User: Which surface of the target does this antibody Fv cover? The target is the copper chaperone CopZ from an unclassified Desulfotomaculum.

Target: MKKETIKISGMSCAACAARIEKKLNSLDGIRKASVNLTTEKANIAYQPGRVKVEEMISAIQTLGYSAENIGEIDNGRQIEQKELEIKVLRLLLLFSPA

Starting binder: VH: QVQLQHSGGGLEQPGGSLRISCAASGFIFDVYPMSWVRQAPGKGLQWVSTINAGNGRTHYADSVRGRFTVSRDTSKNMVYLQMNSLRVEDTALYYCVKGLDDDDFWGQGTLVTVSS VL: DIQMTQSPATLSVSPGETVTLSCRASQSVFSFLAWYRHKAGQAPMILVSGASTRASGAPARFSGSGYGTEFTLTITSLQSEDFAVYYCLQAYGGKGTFGQGTKVEVK

Predicted complex (target, then binder):
């Protein structure tokens, strides 16, 4: 069992996320797909050899949304992680005993 | 109830331009992609273009790329096809389609005729 | 572009017969294949999406199957309204291609 994260562009509301989630979960070999509107990502647990990442991406595209593989998401996650670390550091400075 | 109302068809000469329109109702407009599909006299169905849900990214068949532009106005629930540099082979009945290959709904079409 | 080839081009049959129509893709479209019935003077009607999912409002006599490059539509017990042209559509990657159509006509 393997996990994949796909970035989805063009989701504007909860109905969009629900349509994509339903479509992904209908694919043979998908164990569970969860689509998050706020993060713009699908988190997918699947059986390798029964379904390909290519099929997951095409399912999203067929519904009229854009999708990108995990490699591009990994770069964006590194940027987001740095921003969170900066926010945490700022909070620590605010509460430091002087 | 889903409805797709066509307008803007007609006669044009080769090299001319025409804009056709589709007014949508009965569904959440920007949740679905919208497509144009055409049928020339005596020919089969041909996909022309699609505008994606949400971000509005566009896709075109090779035969119309660079000449046709699909667009939409989500505040008015309108889909447009701007057809430039028209050719005789663009003569067809043009359908507006909600959601192509996803429990779709087709309008009744509008006729575009390109002749001298 | 992905090319779609339908067979046969024309099928002459009697009402009540069961028929199978074929659609072949030039490369894998996985399950992203739809079937349409197009009666003269009407807008096309979707019958099957996702290769095998009967569309809402499509009669139960229609069933689809296939994956990858080879797909079939089966119509059991043909009705008078089924004498029409049938198209397959691939939608892999968000771009579409129709087959050239299969005309089902009364014998």

Reply: It covers two helices and the neighbouring loops and strands. VH lies over Cys16, Arg19 and Leu63 to Ser66, and VL over Glu54 to Thr62. Binder residues are marked VH or VL and numbered sequentially along each chain; unmarked residues are the target's. All structures and binding effects here are computed, not measured. The template is the best design so far.

User: VH Gly56, in CDR-H2, has no steady target contact. How does the G56D variant bind compared with the template?

Reply: It is predicted to bind more weakly. The aspartate finds no steady partner either, so contacts don't explain the loss.

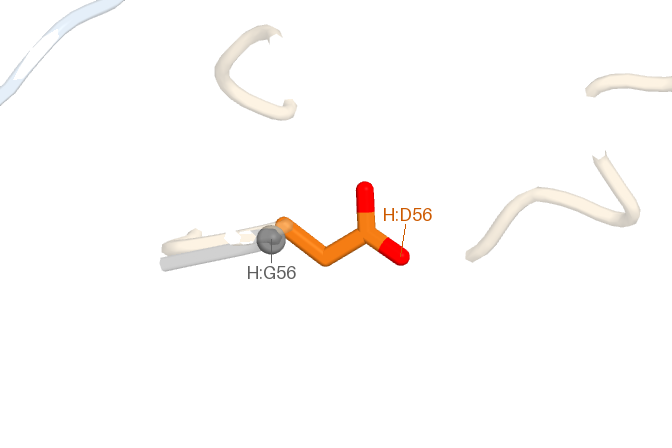
VH G56D, with no target residue close enough to draw; close-ups show old side chains gray, new ones orange and target residues blue. Each close-up shows one of several predicted models, with close polar atoms joined by dashes; the discussion ignores those that don't recur across predictions.

User: VH Val31 packs on Cys16, its backbone hydrogen-bonding to Arg19 and Tyr65. VH Asp102 pairs with Arg19 and touches Leu63. Which binds more tightly, the template or VH V31A, G56D and D102E together?

Reply: The variant, by prediction, and it becomes the template. VH Ala31 keeps the Tyr65 bond, VH Asp56 bonds to Ser66, and the longer VH Glu102 forms a salt bridge with Lys23. Credit can't yet be divided.

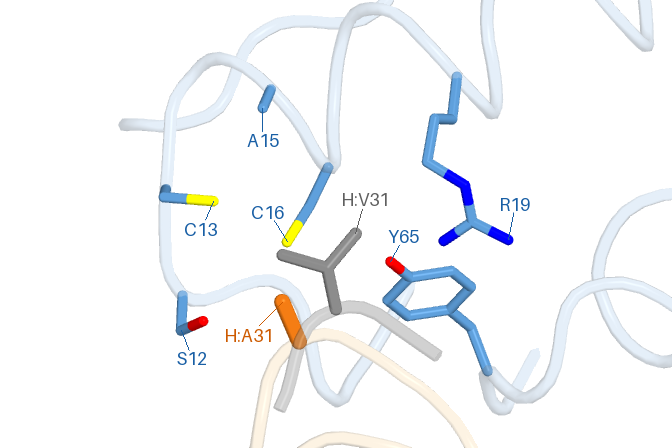
VH V31A near Cys16, Arg19 and Tyr65.

User: VH Asp30 grazes Ser12, and VH Glu102 pairs with Lys23. Does VH D30H with E102W raise binding?

Reply: No, it lowers predicted binding. VH His30 bonds to Ser12 and VH Trp102 packs on Arg19 and Leu63, but perhaps neither repays the lost salt bridge.

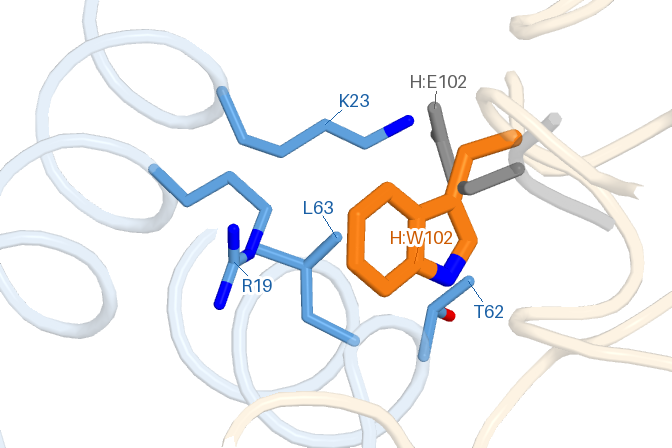
VH E102W near Arg19, Lys23 and Leu63.

User: VL Ser31 lightly touches Leu27 and Glu55. Is S31R favourable or unfavourable?

Reply: Strongly unfavourable in the model, despite a salt bridge to Glu55 and packing on Leu27. VL Phe32 loses contact with Lys23 and Leu27, so the long arginine may crowd its neighbour.

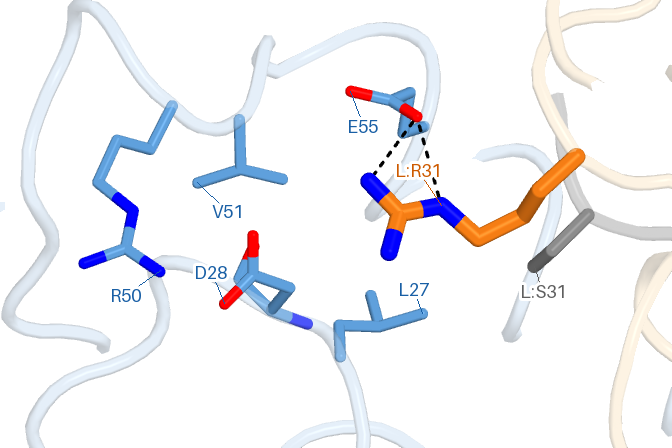
VL S31R near Leu27 and Glu55.

User: VH Ala31 bonds to Tyr65 through its backbone, and VL Gly94 brushes Gln61. With VH A31S and VL G94R, does the binder hold on differently?

Reply: Yes, its predicted hold is far weaker. No reliable binding arrangement emerges, so contacts offer no explanation.

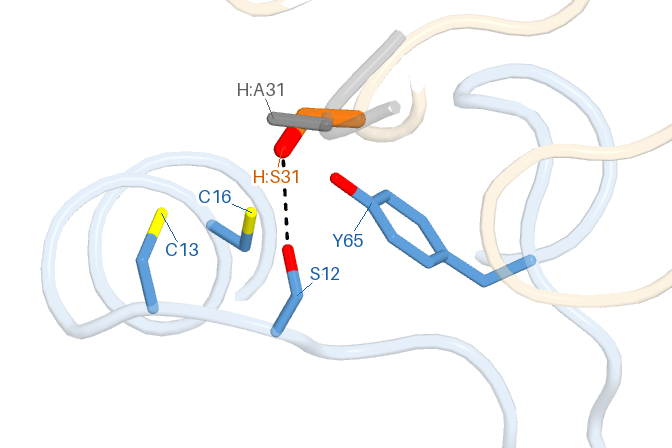
VH A31S near Ser12, Cys16 and Tyr65.

User: VL Phe30 rests on Glu54 and Glu55, and VL Phe32 on Lys23, Leu27, Glu55, Ser58 and Ala59. Would VL F30Y with F32I make a weaker binder?

Reply: Yes, weaker by prediction. VL Tyr30 adds Lys52, while VL Ile32 keeps only Ser58 and Ala59. Several hydrogen bonds rearrange too, leaving the cause uncertain.

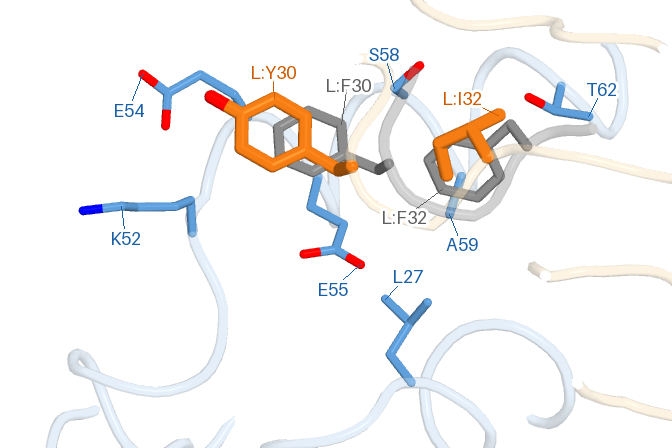
VL F32I and F30Y near Lys52, Glu55, Ser58 and Ala59.

User: How does VH A31V alone, restoring valine where alanine bonds to Tyr65, compare with the template?

Reply: It is expected to bind more weakly. Valine packs on Cys16 and Arg19, but the bonds from VH Asp56 to Ser66 and VL Tyr92 to Glu54 disappear. This isolates a preference for alanine, whose smaller size may let the other loops settle.

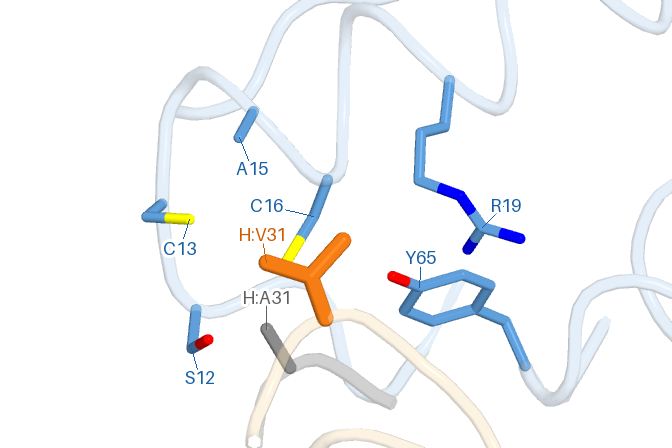
VH A31V near Cys16, Arg19 and Tyr65.

User: VL Phe32 spans both helices, while VL Tyr92 bonds to Glu54 and packs on Ser58. Which binds more tightly, the template or VL F32M with Y92F?

Reply: The variant is predicted to, and becomes the template. VL Met32 touches Ser58 and Ala59, and VL Phe92 keeps Ser58 without the Glu54 bond. Fewer contacts don't explain a gain, though flexible methionine may fit the helix better than a ring or branched isoleucine.

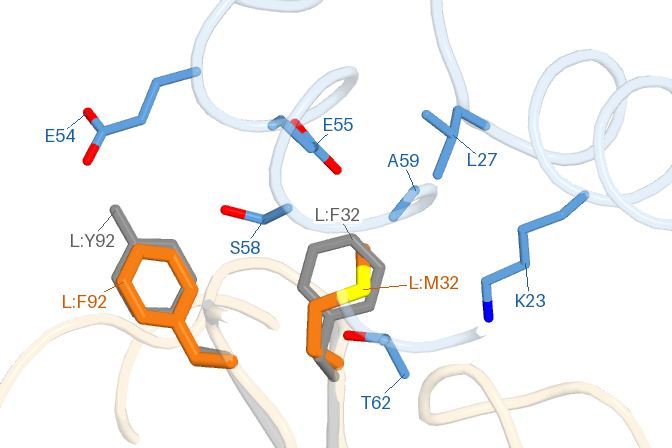
VL F32M and Y92F near Glu54, Ser58 and Ala59.

User: VH Arg57 grazes Ser66, VL Met32 packs on Ser58 and Ala59, and VL Gly94 brushes Gln61. Does VH R57N with VL M32E and G94S raise binding?

Reply: No, predicted binding falls sharply. VH Asn57 bonds to Ser66, VL Ser94 to the Gln61 backbone, and VL Glu32 to Lys23 and Thr62. Burying a charge may cost more than these bonds return, or VL position 94 may need glycine's flexibility.

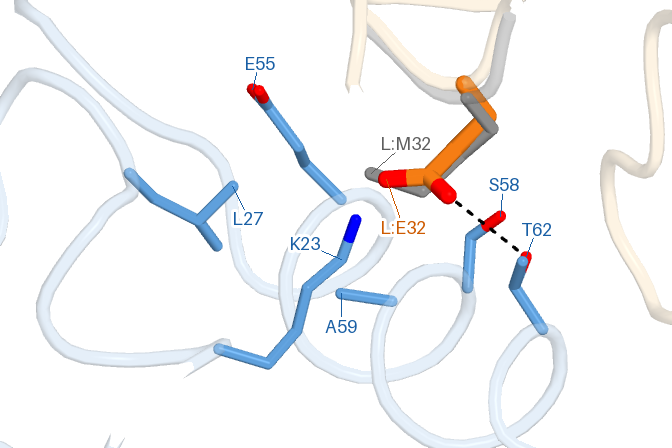
VL M32E near Lys23, Ala59 and Thr62.

User: VL Ala91, in CDR-L3, packs on Thr62 and bonds to it through the backbone. Is A91S favourable?

Reply: Favourable in the model, and it joins the template. Serine keeps both contacts and adds a hydrogen bond to Thr62, probably because its hydroxyl needs little extra room.

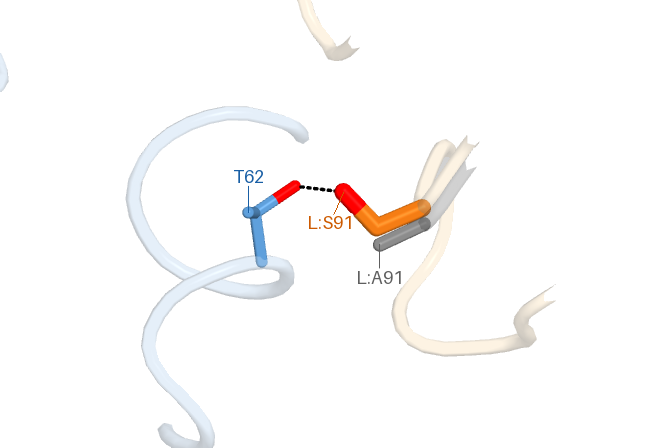
VL A91S beside Thr62.

User: VH Arg57 only skims Ser66. Does R57K change the hold?

Reply: Not really; predicted binding is about the same, so the template stays. Lysine keeps the charge and the marginal contact.

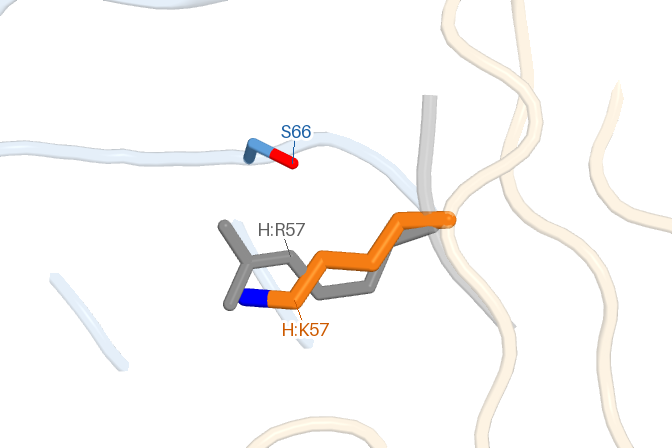
VH R57K beside Ser66.

User: VH Tyr32 packs on Arg19, VH Asn52 on Gly64, and VL Ser91 bonds to Thr62. Would VH Y32E and N52L with VL S91N weaken binding?

Reply: Yes, the model expects so. VH Glu32 pairs with Arg19 and VH Leu52 still touches Gly64, but VL Asn91 hardly reaches Thr62. The binder shifts and loses its backbone bonds to Gly64 and Tyr65, which probably outweighs the salt bridge.

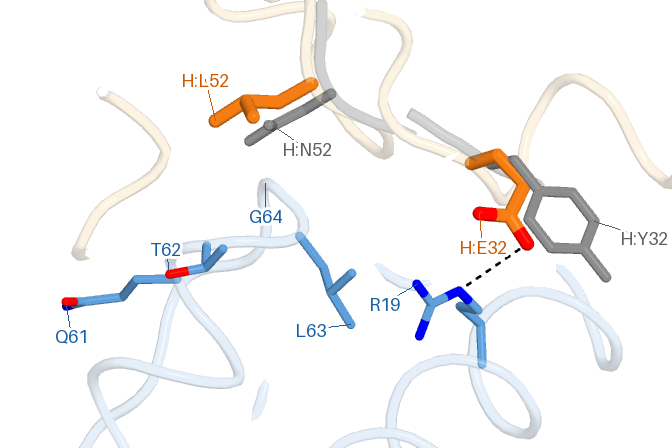
VH N52L and Y32E near Arg19 and Gly64, with the old binder laid onto the new pose.

User: VL Lys95 makes no lasting target contact. How does the K95R variant compare?

Reply: It is predicted to bind much as the template does, and isn't kept. Arginine makes no lasting contact either.

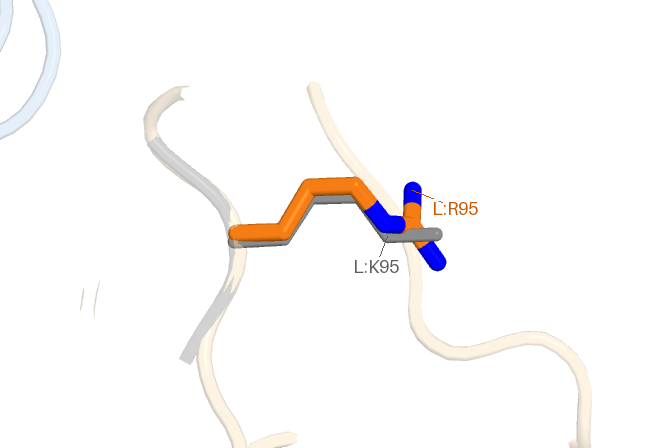
VL K95R, with no target residue near enough to draw.

User: VH Ala31's backbone now bonds to Arg19 and Tyr65, VH Tyr32 packs on Arg19, and VH Arg57 skims Ser66. Which binds more tightly, the template or VH A31P, Y32R and R57W?

Reply: The template, by prediction. VH Pro31 packs on Cys13 and Cys16 but loses the Tyr65 bond, and VH Arg32 puts positive charge beside Arg19. Either could hurt. VH Trp57 remains peripheral.

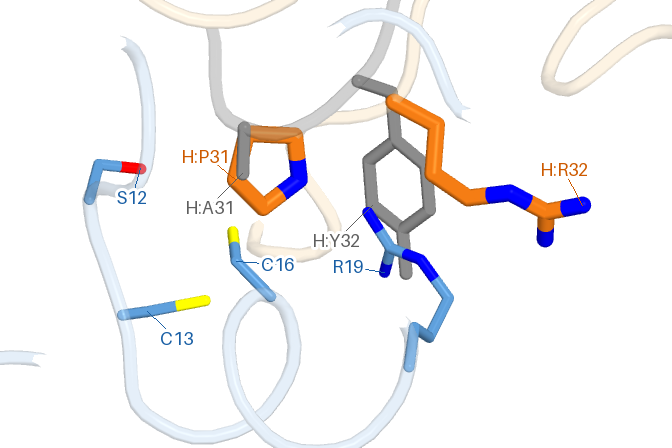
VH A31P and Y32R near Cys13, Cys16 and Arg19.

User: VH Pro33 packs on Leu63 and Gly64, VL Phe30 on Glu54 and Glu55, and VL Phe92 on Glu54 and Ser58. Does VH P33I with VL F30I and F92Y raise binding?

Reply: No, predicted binding drops steeply. The model can't place the binder reliably, so the cause stays open.

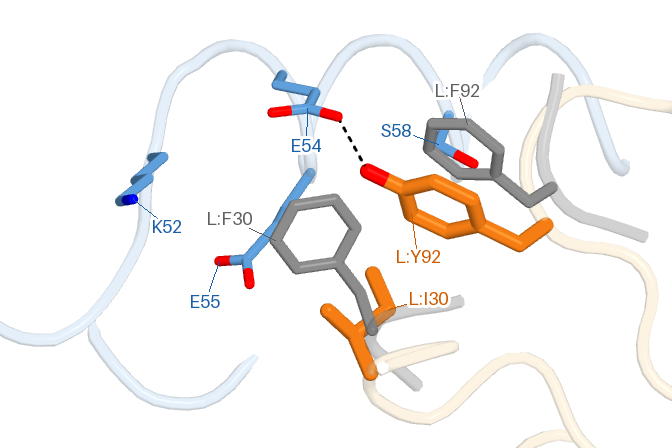
VL F92Y and F30I near Glu54, Glu55 and Ser58.

User: Take VH Pro33 and VL Phe30 again, with those same contacts, plus VL Ser91, bonded to Thr62. Is VH P33L with VL F30G and S91I favourable?

Reply: Strongly unfavourable, as computed. VH Leu33 touches only Gly64, VL Gly30 scarcely meets Glu55, and VL Ile91 packs on Thr62 without hydrogen bonds. Each loss may contribute.

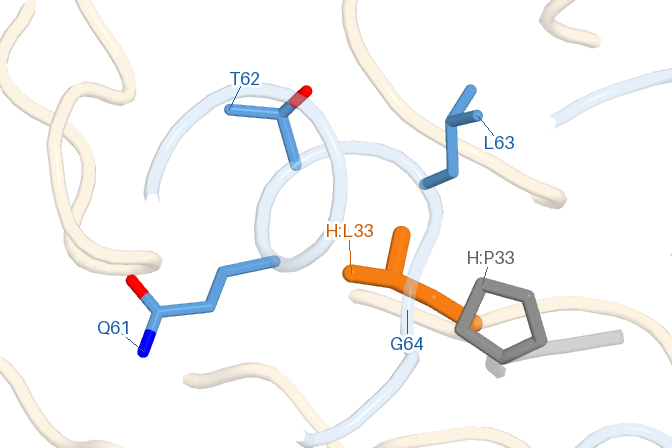
VH P33L near Leu63 and Gly64.

User: VH Arg57 grazes Ser66, and VL Lys95 has no steady partner. Do VH R57K and VL K95R together change the hold?

Reply: Not really; predicted binding is level and the template stays. Both keep their charge, and neither gains a contact.

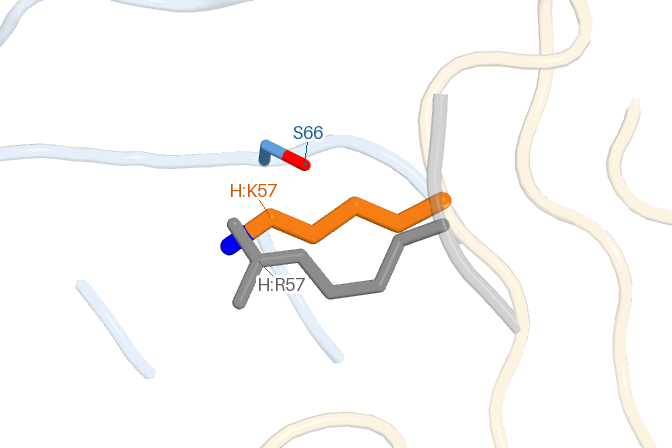
VH R57K beside Ser66.

User: Which design is best overall, and what does this target want?

Reply: The best carries VH V31A, G56D and D102E with VL F32M, A91S and Y92F. It is predicted to bind far better than the start, with a confidently modelled interface.

Final binder: VH: QVQLQHSGGGLEQPGGSLRISCAASGFIFDAYPMSWVRQAPGKGLQWVSTINAGNDRTHYADSVRGRFTVSRDTSKNMVYLQMNSLRVEDTALYYCVKGLDEDDFWGQGTLVTVSS VL: DIQMTQSPATLSVSPGETVTLSCRASQSVFSMLAWYRHKAGQAPMILVSGASTRASGAPARFSGSGYGTEFTLTITSLQSEDFAVYYCLQSFGGKGTFGQGTKVEVK

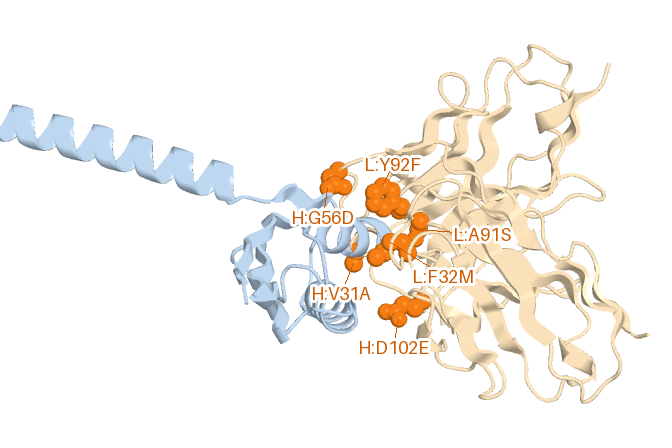
The final complex, with the target pale blue, the binder pale orange and side chains that differ from the start as orange spheres.

The predictions favour small side chains where the backbone does the bonding: VH Ala31 at Arg19 and Tyr65, VH Ala53 at Gly64, and VL Ser91, whose hydroxyl adds a bond, at Thr62. VH Tyr32 packs on Arg19, and VH Pro33 and Asn52 on Gly64. VH Asp56 bonds to Ser66, though alone it lowers predicted binding.

Along the Glu54 to Ala59 helix, they favour nonpolar packing from VL Phe30, Met32 and Phe92, with VL Ser31 and Tyr67 bonding to Glu55. VH position 57 and VL position 95 accept either arginine or lysine.

They disfavour valine at VH position 31 and arginine at VL position 31. On evidence from combined substitutions only, they also argue against replacing VH Pro33 or VL Gly94, enlarging VL Ser91, putting charge at VL position 32, or placing positive charge beside Arg19. A new salt bridge is no guarantee of better predicted binding here.